# Design review: a nanobody against a polymerase beta nucleotidyltransferase domain

The target is a polymerase beta nucleotidyltransferase domain-containing protein from the Bacteroidota/Chlorobiota group.

Target sequence: MTKRKSEILSAITERLVKQFSPSKIYLFGSYAWGIPTKESDIDILILLSESIEPKARRAATAYKALRDFTDFPIDILVRTSEEFVPYSKVAATLHYKIANQGIVLYEE

Starting nanobody, numbered sequentially along the chain: QVQLVESGGGSVQPGESLRLSCQASGRISSLNQMAWYRQAPGKQRELVARILPLDVTMYGDSAWGRFTISRDNTRNTVYLQMTSLNVEDTAVYYCNGRRWSPDPGGESVNYWGRGTQVTVSS

Co-folded model of the target and the binder:
Amino acid sequence: MTKRKSEILSAITERLVKQFSPSKIYLFGSYAWGIPTKESDIDILILLSESIEPKARRAATAYKALRDFTDFPIDILVRTSEEFVPYSKVAATLHYKIANQGIVLYEE
Amino acid sequence: QVQLVESGGGSVQPGESLRLSCQASGRISSLNQMAWYRQAPGKQRELVARILPLDVTMYGDSAWGRFTISRDNTRNTVYLQMTSLNVEDTAVYYCNGRRWSPDPGGESVNYWGRGTQVTVSS
Repeated sequence: MTKRKSEILSAITERLVKQFSPSKIYLFGSYAWGIPTKESDIDILILLSESIEPKARRAATAYKALRDFTDFPIDILVRTSEEFVPYSKVAATLHYKIANQGIVLYEE
Repeated sequence: QVQLVESGGGSVQPGESLRLSCQASGRISSLNQMAWYRQAPGKQRELVARILPLDVTMYGDSAWGRFTISRDNTRNTVYLQMTSLNVEDTAVYYCNGRRWSPDPGGESVNYWGRGTQVTVSS
């Protein structure tokens, strides 16, 4: 990981932690388990203990919090434990892959 | 089992710098995150800095802009570079290491050092 990339990930992580107080943040996709190109998304899953908001509202809040990071394509999922943990144990799901091959960037 | 030992504490004057080290008995590459905490007399322990995978760093409010966390996996050591120290930085500084469970619901294992005293006084 280059110094520039770690600084970018640090800035993203700090902002998302401030916005959501999450239990975990995962990096997934090519930056976690593949060979990223300059066109690759930075794929992030934000894990919350709970939320009263629908998934789309949570994602919109996350994209708004990161709006000034215009130099990188960022893909964001925001999930509660109830939405994530059961599927993280079901083989052949994205959530399973994230839980087993993702990189945890933050844990509370 | 990992044992963590802090060093580099001491007495300094305001405005001076110190570098703390945390030496691990086992491989720190087996730990997913490392952190420095501090506790001043009569206060609750507070986060100073965290270093996470891919060298993602986070800082507590009191440390922001003045302190830098880093690690050297080949030396099995985590550092806290402290600059522009003031009296409010007087505390015992603790090294923490955490190893995650592979399950999202699994429990992490935490390791703590015994601490090193930092005293800032004129």

Every structure and every effect on binding described here comes from computational prediction rather than measurement.

## The CDR loops and the face of the target helix

The first candidate, p.Gln33His/p.Ser108His, is predicted to perform far below the reference, meaning the best design so far, here the starting nanobody. Binder Gln33 in CDR1 has no steady contact, and Ser108 in CDR3 only grazes target Glu107. With histidine at both positions the binder cannot be placed reliably, a loss that such slight contacts do not explain.

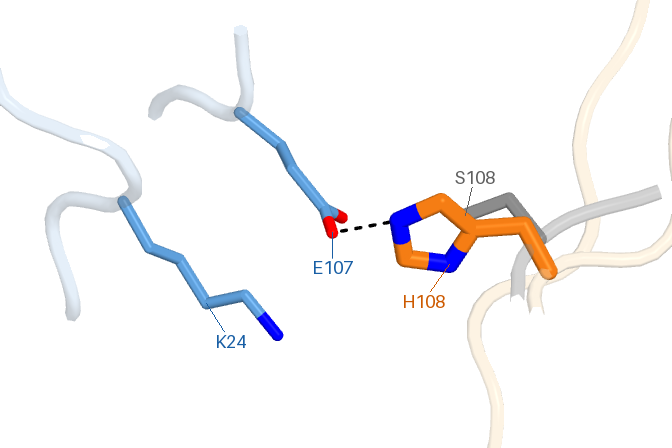
The p.Ser108His edit, with the old side chain in gray, the new one in orange, and target Lys24 and Glu107 in blue. Here and below, any dashes link polar atoms that lie close in one sampled model; the discussion ignores those that don't recur across predictions.

For p.Met58Arg/p.Pro104His, predicted affinity falls steeply. Binder Met58 in CDR2 lies against target Glu14 and Val17 on a helix and Tyr106 on a strand, while binder Pro104 brushes target Lys24. The candidate has no dependable binding pose. Putting a charge on a partly nonpolar patch could be responsible, as could removing a loop-stiffening proline.

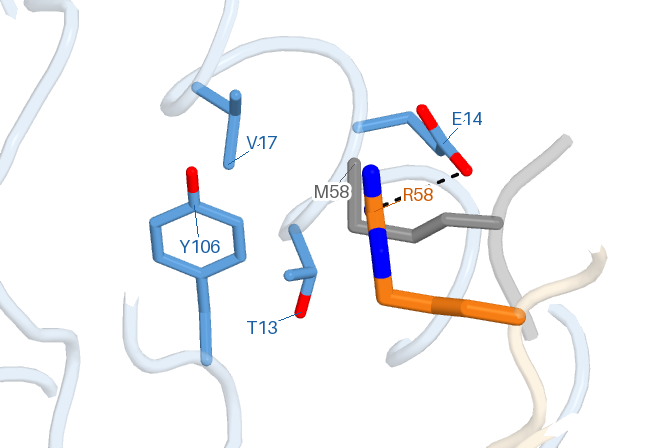
The p.Met58Arg edit with target Thr13, Glu14, Val17 and Tyr106.

Should p.Thr57Phe/p.Met58Tyr/p.Tyr59Phe be made, recognition of the target is expected to deteriorate. On either side of binder Met58, Thr57 hydrogen-bonds through its backbone to target Ser10, and Tyr59 just reaches target Glu14. The new pose is uncertain, perhaps because a run of aromatic rings crowds the helix.

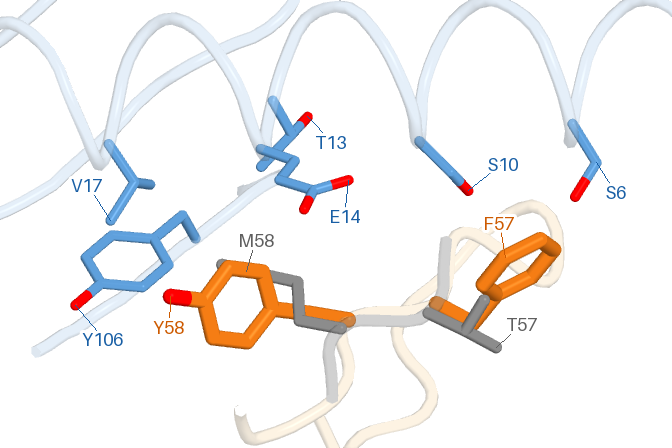
The p.Thr57Phe/p.Met58Tyr edits with target Ser10, Glu14, Val17 and Tyr106.

Candidate p.Leu54Arg/p.Arg98His is computed to underperform the reference badly. Binder Leu54 rests on the nonpolar target residues Leu9 and Ile103, and binder Arg98 hydrogen-bonds to the backbone of target Glu108. No convincing complex emerges. Arginine probably suits that greasy patch poorly, while histidine lacks arginine's reach and reliable charge.

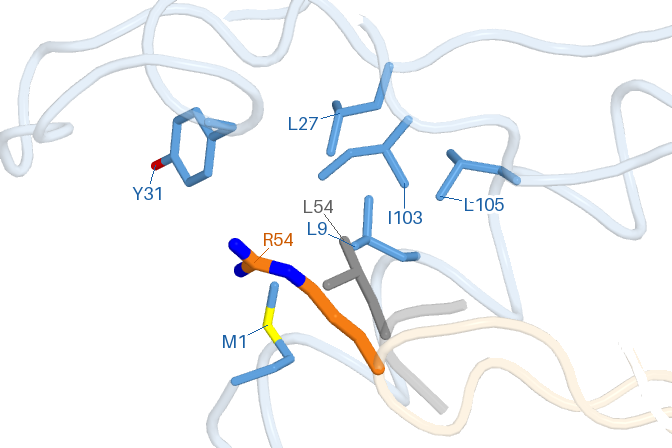
The p.Leu54Arg edit, laid onto the reference pose, with target Met1, Leu9, Leu27 and Ile103.

With p.Gly106Arg/p.Glu107Pro, modelled affinity rises, and this candidate becomes the reference. Neither of these binder CDR3 positions touches the target steadily before or after, so contacts do not explain the gain. The loop may be stiffer, or its more positive charge may complement the target's acidic C-terminus.

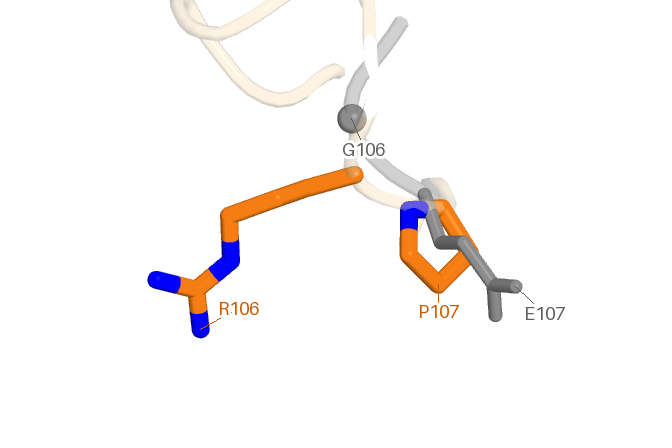
The binder's p.Gly106Arg/p.Glu107Pro edits, with no target residue near enough to draw.

If p.Asp55Asn/p.Arg98Glu is made, predicted recognition deteriorates sharply. In the reference, binder Arg98 forms a salt bridge with target Glu107, whereas Asp55 only skims target Ser6 and Ser10. The candidate finds no reliable pose. Repulsion between the glutamates is a plausible cause, although the charge reversal is not tested alone.

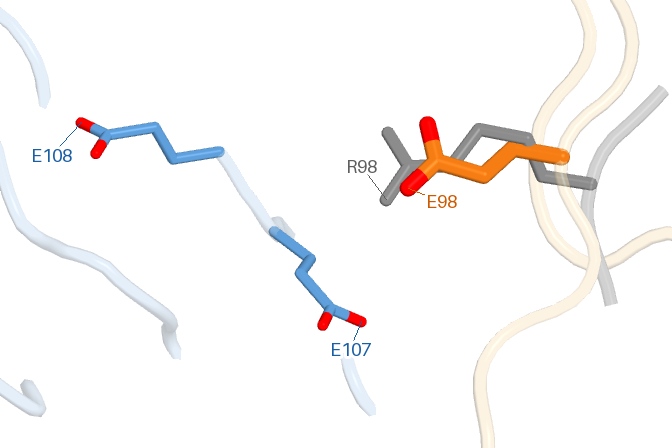
The p.Arg98Glu edit with target Glu107 and Glu108.

Candidate p.Leu52Ala/p.Thr57Ser is predicted to outperform the reference, and both edits are carried forward. Binder Ala52 meets target Leu105 as the leucine does, and Ser57 keeps the backbone hydrogen bond to target Ser10. The unchanged partners leave the gain unexplained, though smaller side chains may let CDR2 settle more comfortably.

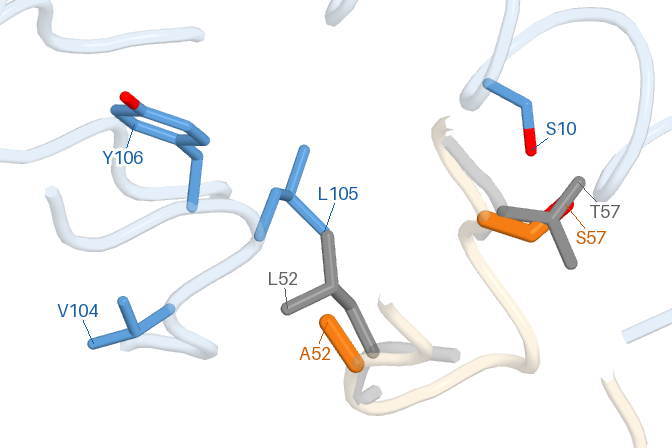
The p.Leu52Ala/p.Thr57Ser edits with target Ser10, Val104, Leu105 and Tyr106.

## The patches around target Glu14 and Ile103

For p.Met58Arg/p.Gly105Ser, computed affinity drops far below that of the reference. The edits remove the methionine that covers target Glu14, Val17 and Tyr106, and the binder's placement becomes uncertain. Binder Gly105 has no steady contact, so any cost there may come from restricting the CDR3 backbone.

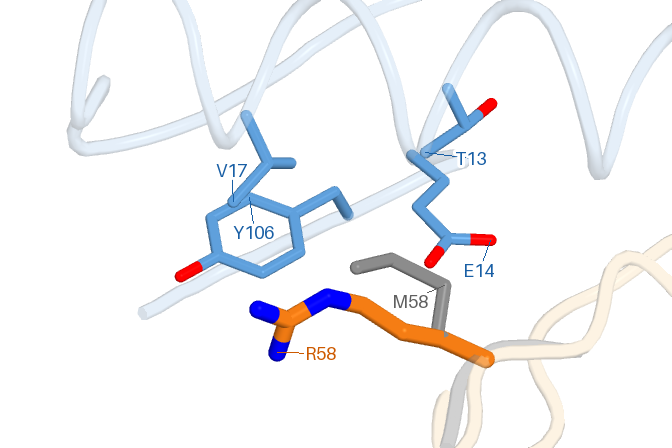
The p.Met58Arg edit beside target Thr13, Glu14, Val17 and Tyr106.

Should p.Leu54Phe/p.Arg98Leu/p.Trp100Ile be made, recognition is expected to suffer greatly. Binder Leu54 now lies on target Met1 and Ile103, with a backbone hydrogen bond to Ser6. Binder Arg98 pairs with the charge of target Glu107 and bonds to the backbone there and at Glu108. Binder Trp100 covers target Val104 and Glu107, hydrogen-bonding to the latter. Leucine and isoleucine cannot supply these polar side-chain bonds, which may be why no credible pose remains.

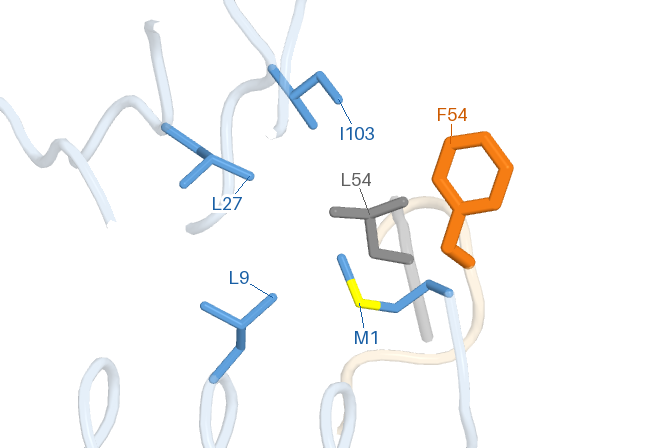
The p.Leu54Phe edit, laid onto the reference pose, with target Met1, Leu9, Leu27 and Ile103.

Candidate p.Met58Arg/p.Ser108Gly is predicted to trail the reference by a wide margin. Binder Arg58 lies against target Glu14 and forms a salt bridge with it, but gives up Val17 and Tyr106. Binder Ser108 hydrogen-bonds to target Glu107 in this reference, and glycine, lacking the hydroxyl, keeps only a glancing touch. The new salt bridge apparently cannot offset these losses.

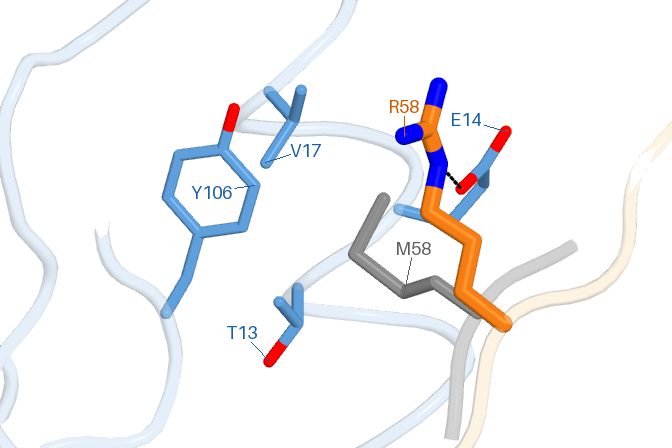
The p.Met58Arg edit among target Thr13, Glu14, Val17 and Tyr106.

For p.Leu54Phe/p.Asp55Ser/p.Val56Ile, modelled affinity falls. Binder Phe54 keeps the leucine's contacts and also reaches target Leu27, while Ser55 stays peripheral. Binder Ile56 retains target Leu9 and Ser10 but trades Thr13 for Leu105, and binder Arg50 moves its hydrogen bond from the backbone of target Glu107 to that of Leu105. The added bulk seems to shift CDR2 without improving its fit.

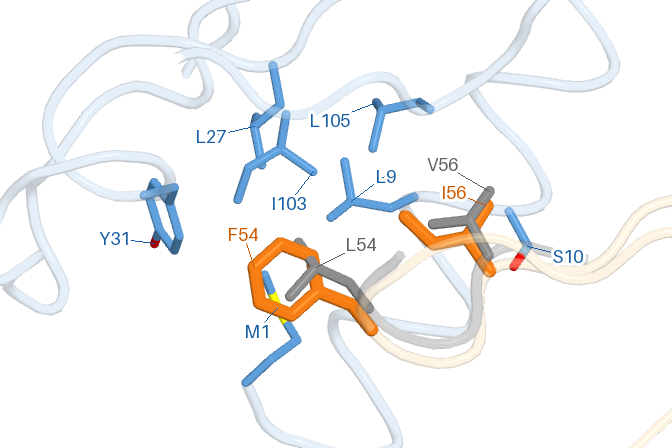
The p.Leu54Phe/p.Val56Ile edits with target Leu9, Leu27, Ile103 and Leu105.

If p.Met58Arg is made alone, predicted recognition deteriorates. The arginine gains a salt bridge with target Glu14 but loses methionine's packing on Glu14, Val17 and Tyr106, which appears to be worth more in this reference. The drop is smaller than when p.Gly105Ser or p.Ser108Gly accompanies it, suggesting that each of those edits adds a cost.

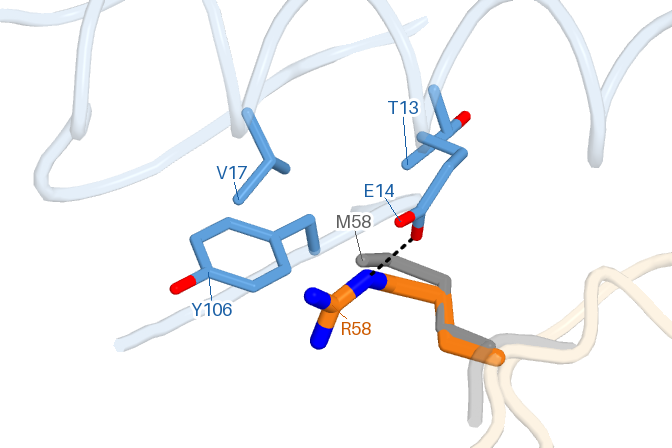
The lone p.Met58Arg edit with target Thr13, Glu14, Val17 and Tyr106.

Candidate p.Met58Arg/p.Arg99Leu is computed to underperform the reference. Here binder Arg58 both bridges to target Glu14 and retains Val17 and Tyr106, while binder position 99 has no steady contact with either side chain. The contacts do not explain this decline, and lost packing cannot be the whole story for these Arg58 candidates.

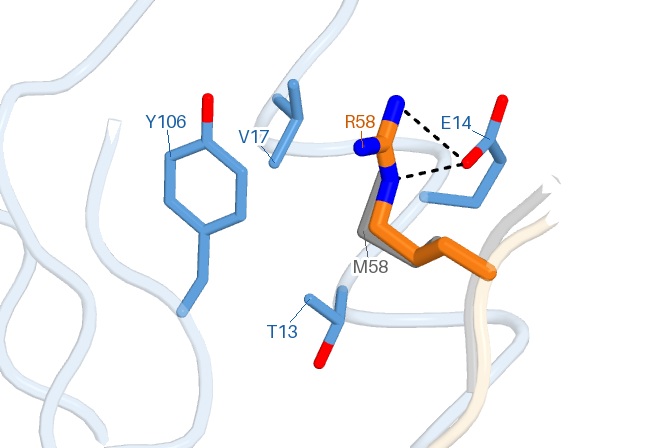
The p.Met58Arg edit near target Thr13, Glu14, Val17 and Tyr106.

With p.Asp55Leu/p.Ser57Gly, predicted affinity plunges. Binder Asp55 sits at the fringe of target Ser6 and Ser10, and Ser57 bonds to target Ser10 through its backbone. Glycine could in principle keep that bond, yet the candidate cannot be positioned with confidence. A looser backbone or an exposed leucine may unsettle CDR2.

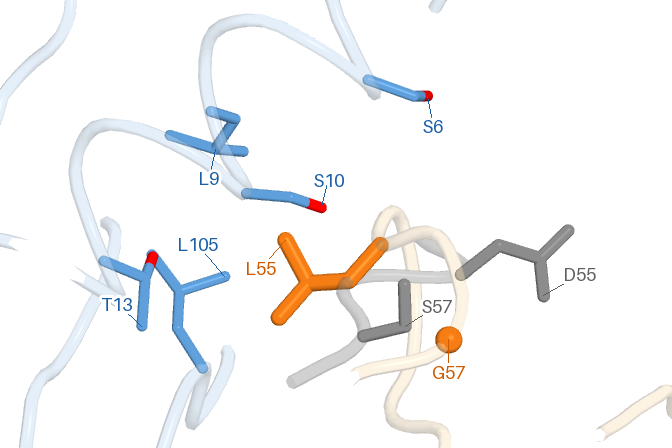
The p.Asp55Leu/p.Ser57Gly edits with target Ser6, Leu9, Ser10 and Thr13.

## CDR3 and the target's C-terminal region

Should p.Trp100Phe/p.Ser108Leu be made, recognition is expected to deteriorate severely. Binder Trp100 and Ser108 both hydrogen-bond to target Glu107, and the tryptophan also leans on it and on Val104. Neither new side chain can donate a hydrogen bond, and no trustworthy pose results. Stripping polar partners from the glutamate may contribute, as may leucine's bulk in place of a small serine.

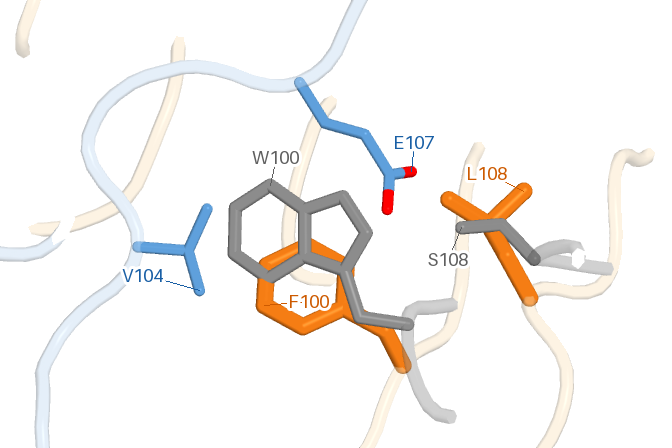
The p.Trp100Phe/p.Ser108Leu edits, laid onto the reference pose, with target Val104 and Glu107.

Candidate p.Pro104Leu/p.Ser108His is predicted to perform far worse than the reference. Binder Pro104 now nestles against target Phe84, Val85 and Ser88, while binder Ser108 holds target Glu107. With both enlarged, the binding mode is unresolved, suggesting that at least one of these sites needs a compact residue.

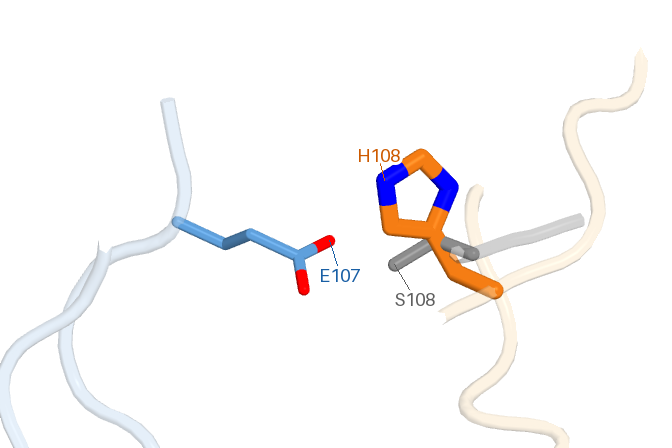
The p.Ser108His edit, laid onto the reference pose, with target Glu107.

For p.Pro104Gly, computed affinity falls steeply. Glycine loses the contacts with target Phe84, Val85 and Ser88, and a new contact between binder Leu54 and target Leu9 does not compensate. This single edit isolates the proline's importance. Its ring probably provides both a nonpolar surface and a defined loop shape.

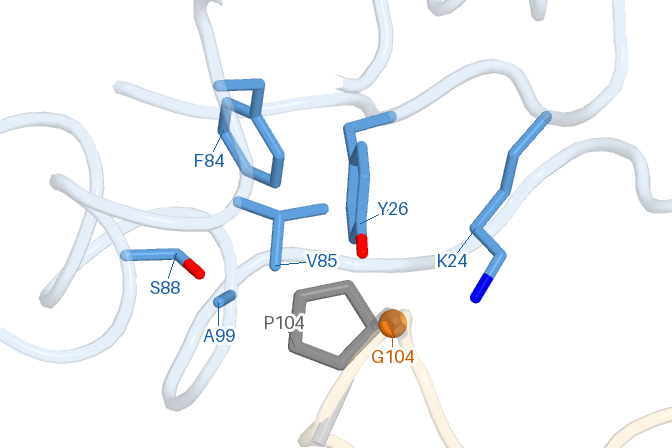
The p.Pro104Gly edit with target Tyr26, Phe84, Val85 and Ser88.

If p.Ser57Thr/p.Met58Arg/p.Trp100Arg is made, predicted recognition improves, and the candidate becomes the reference. The restored binder Thr57 keeps the backbone bond to target Ser10, and Arg58 bridges to target Glu14 while resting on Tyr106. Binder Arg100 leaves target Glu107, stays on Val104 and hydrogen-bonds to the backbone of Ala99 and Gly102.

Elsewhere, binder Gln33 gains a hydrogen bond to the backbone of target Val104, binder Leu54 picks up target Leu9, and binder Arg50 loses its bond to the backbone of target Glu107. No single edit can take the credit, but the value of Arg58 may depend on the edits that accompany it.

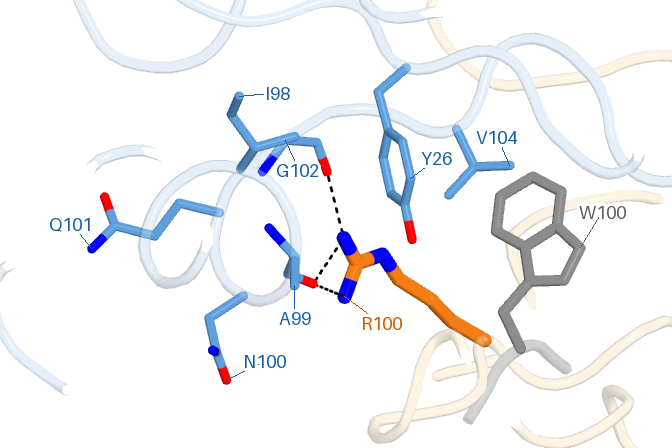
The p.Trp100Arg edit with target Tyr26, Ala99, Gly102 and Val104.

Candidate p.Arg100Leu is predicted to outperform the reference and replaces it. Binder Leu100 gives up the arginine's hydrogen bonds and lies against target Val104 and Glu107. The backbones of binder Ser101 and Pro102 now bond to target Lys24 and Tyr26 respectively, and binder Arg50 regains the backbone of target Glu107.

In exchange, the binder loses the Gln33 bond to target Val104, the Ala52 contact with target Leu105, and a salt bridge from Asp103 to target Lys89. A likely reading is that the compact leucine lets the neighboring CDR3 backbone seat more snugly.

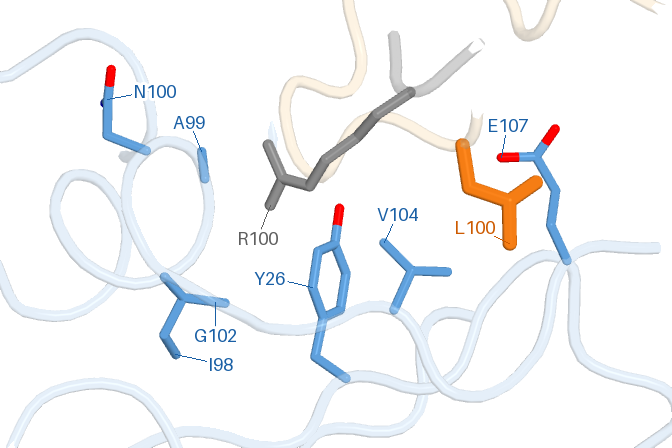
The p.Arg100Leu edit with target Tyr26, Ala99, Val104 and Glu107.

## The interface as a whole

This candidate is the best design overall, with a confidently modelled interface and far better predicted binding than the starting nanobody. Its net edits are p.Leu52Ala/p.Met58Arg/p.Trp100Leu/p.Gly106Arg/p.Glu107Pro.

Final sequence: QVQLVESGGGSVQPGESLRLSCQASGRISSLNQMAWYRQAPGKQRELVARIAPLDVTRYGDSAWGRFTISRDNTRNTVYLQMTSLNVEDTAVYYCNGRRLSPDPGRPSVNYWGRGTQVTVSS

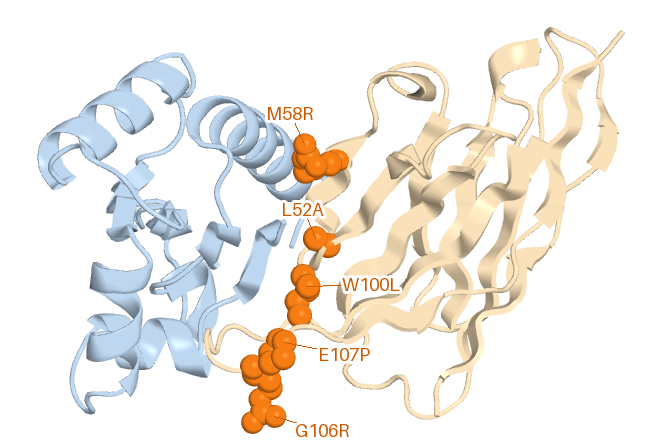
The final complex, with the target in pale blue, the binder in pale orange, and side chains that differ from the start as orange spheres.

In CDR2, the predictions favor modest aliphatic side chains: binder Leu54 on target Met1, Leu9 and Ile103, and binder Val56 on target Leu9, Ser10 and Thr13. Alanine suffices at binder position 52, and serine or threonine at 57 supports the backbone bond to target Ser10. Binder position 58 suits a long side chain spanning target Glu14 and Tyr106. Methionine is the safer choice, since arginine features in a gain only alongside p.Ser57Thr/p.Trp100Arg.

In CDR3, they favor binder Leu100 on target Val104 and Glu107, binder Pro102 against target Tyr26, and especially binder Pro104 on target Phe84 and Val85. The target's acidic end, Glu107 and Glu108, is best met by positive charge and hydrogen-bond donors, supplied by binder Arg98 and Ser108 with Arg50 from CDR2. The binder's Arg106 and Pro107 help as a pair without steady contact.

The predictions argue against replacing binder Pro104. Less firmly, because the evidence comes from combined edits, they also discourage replacing binder Arg98 or Ser108, placing a charge at position 54, and crowding CDR2 with aromatic rings.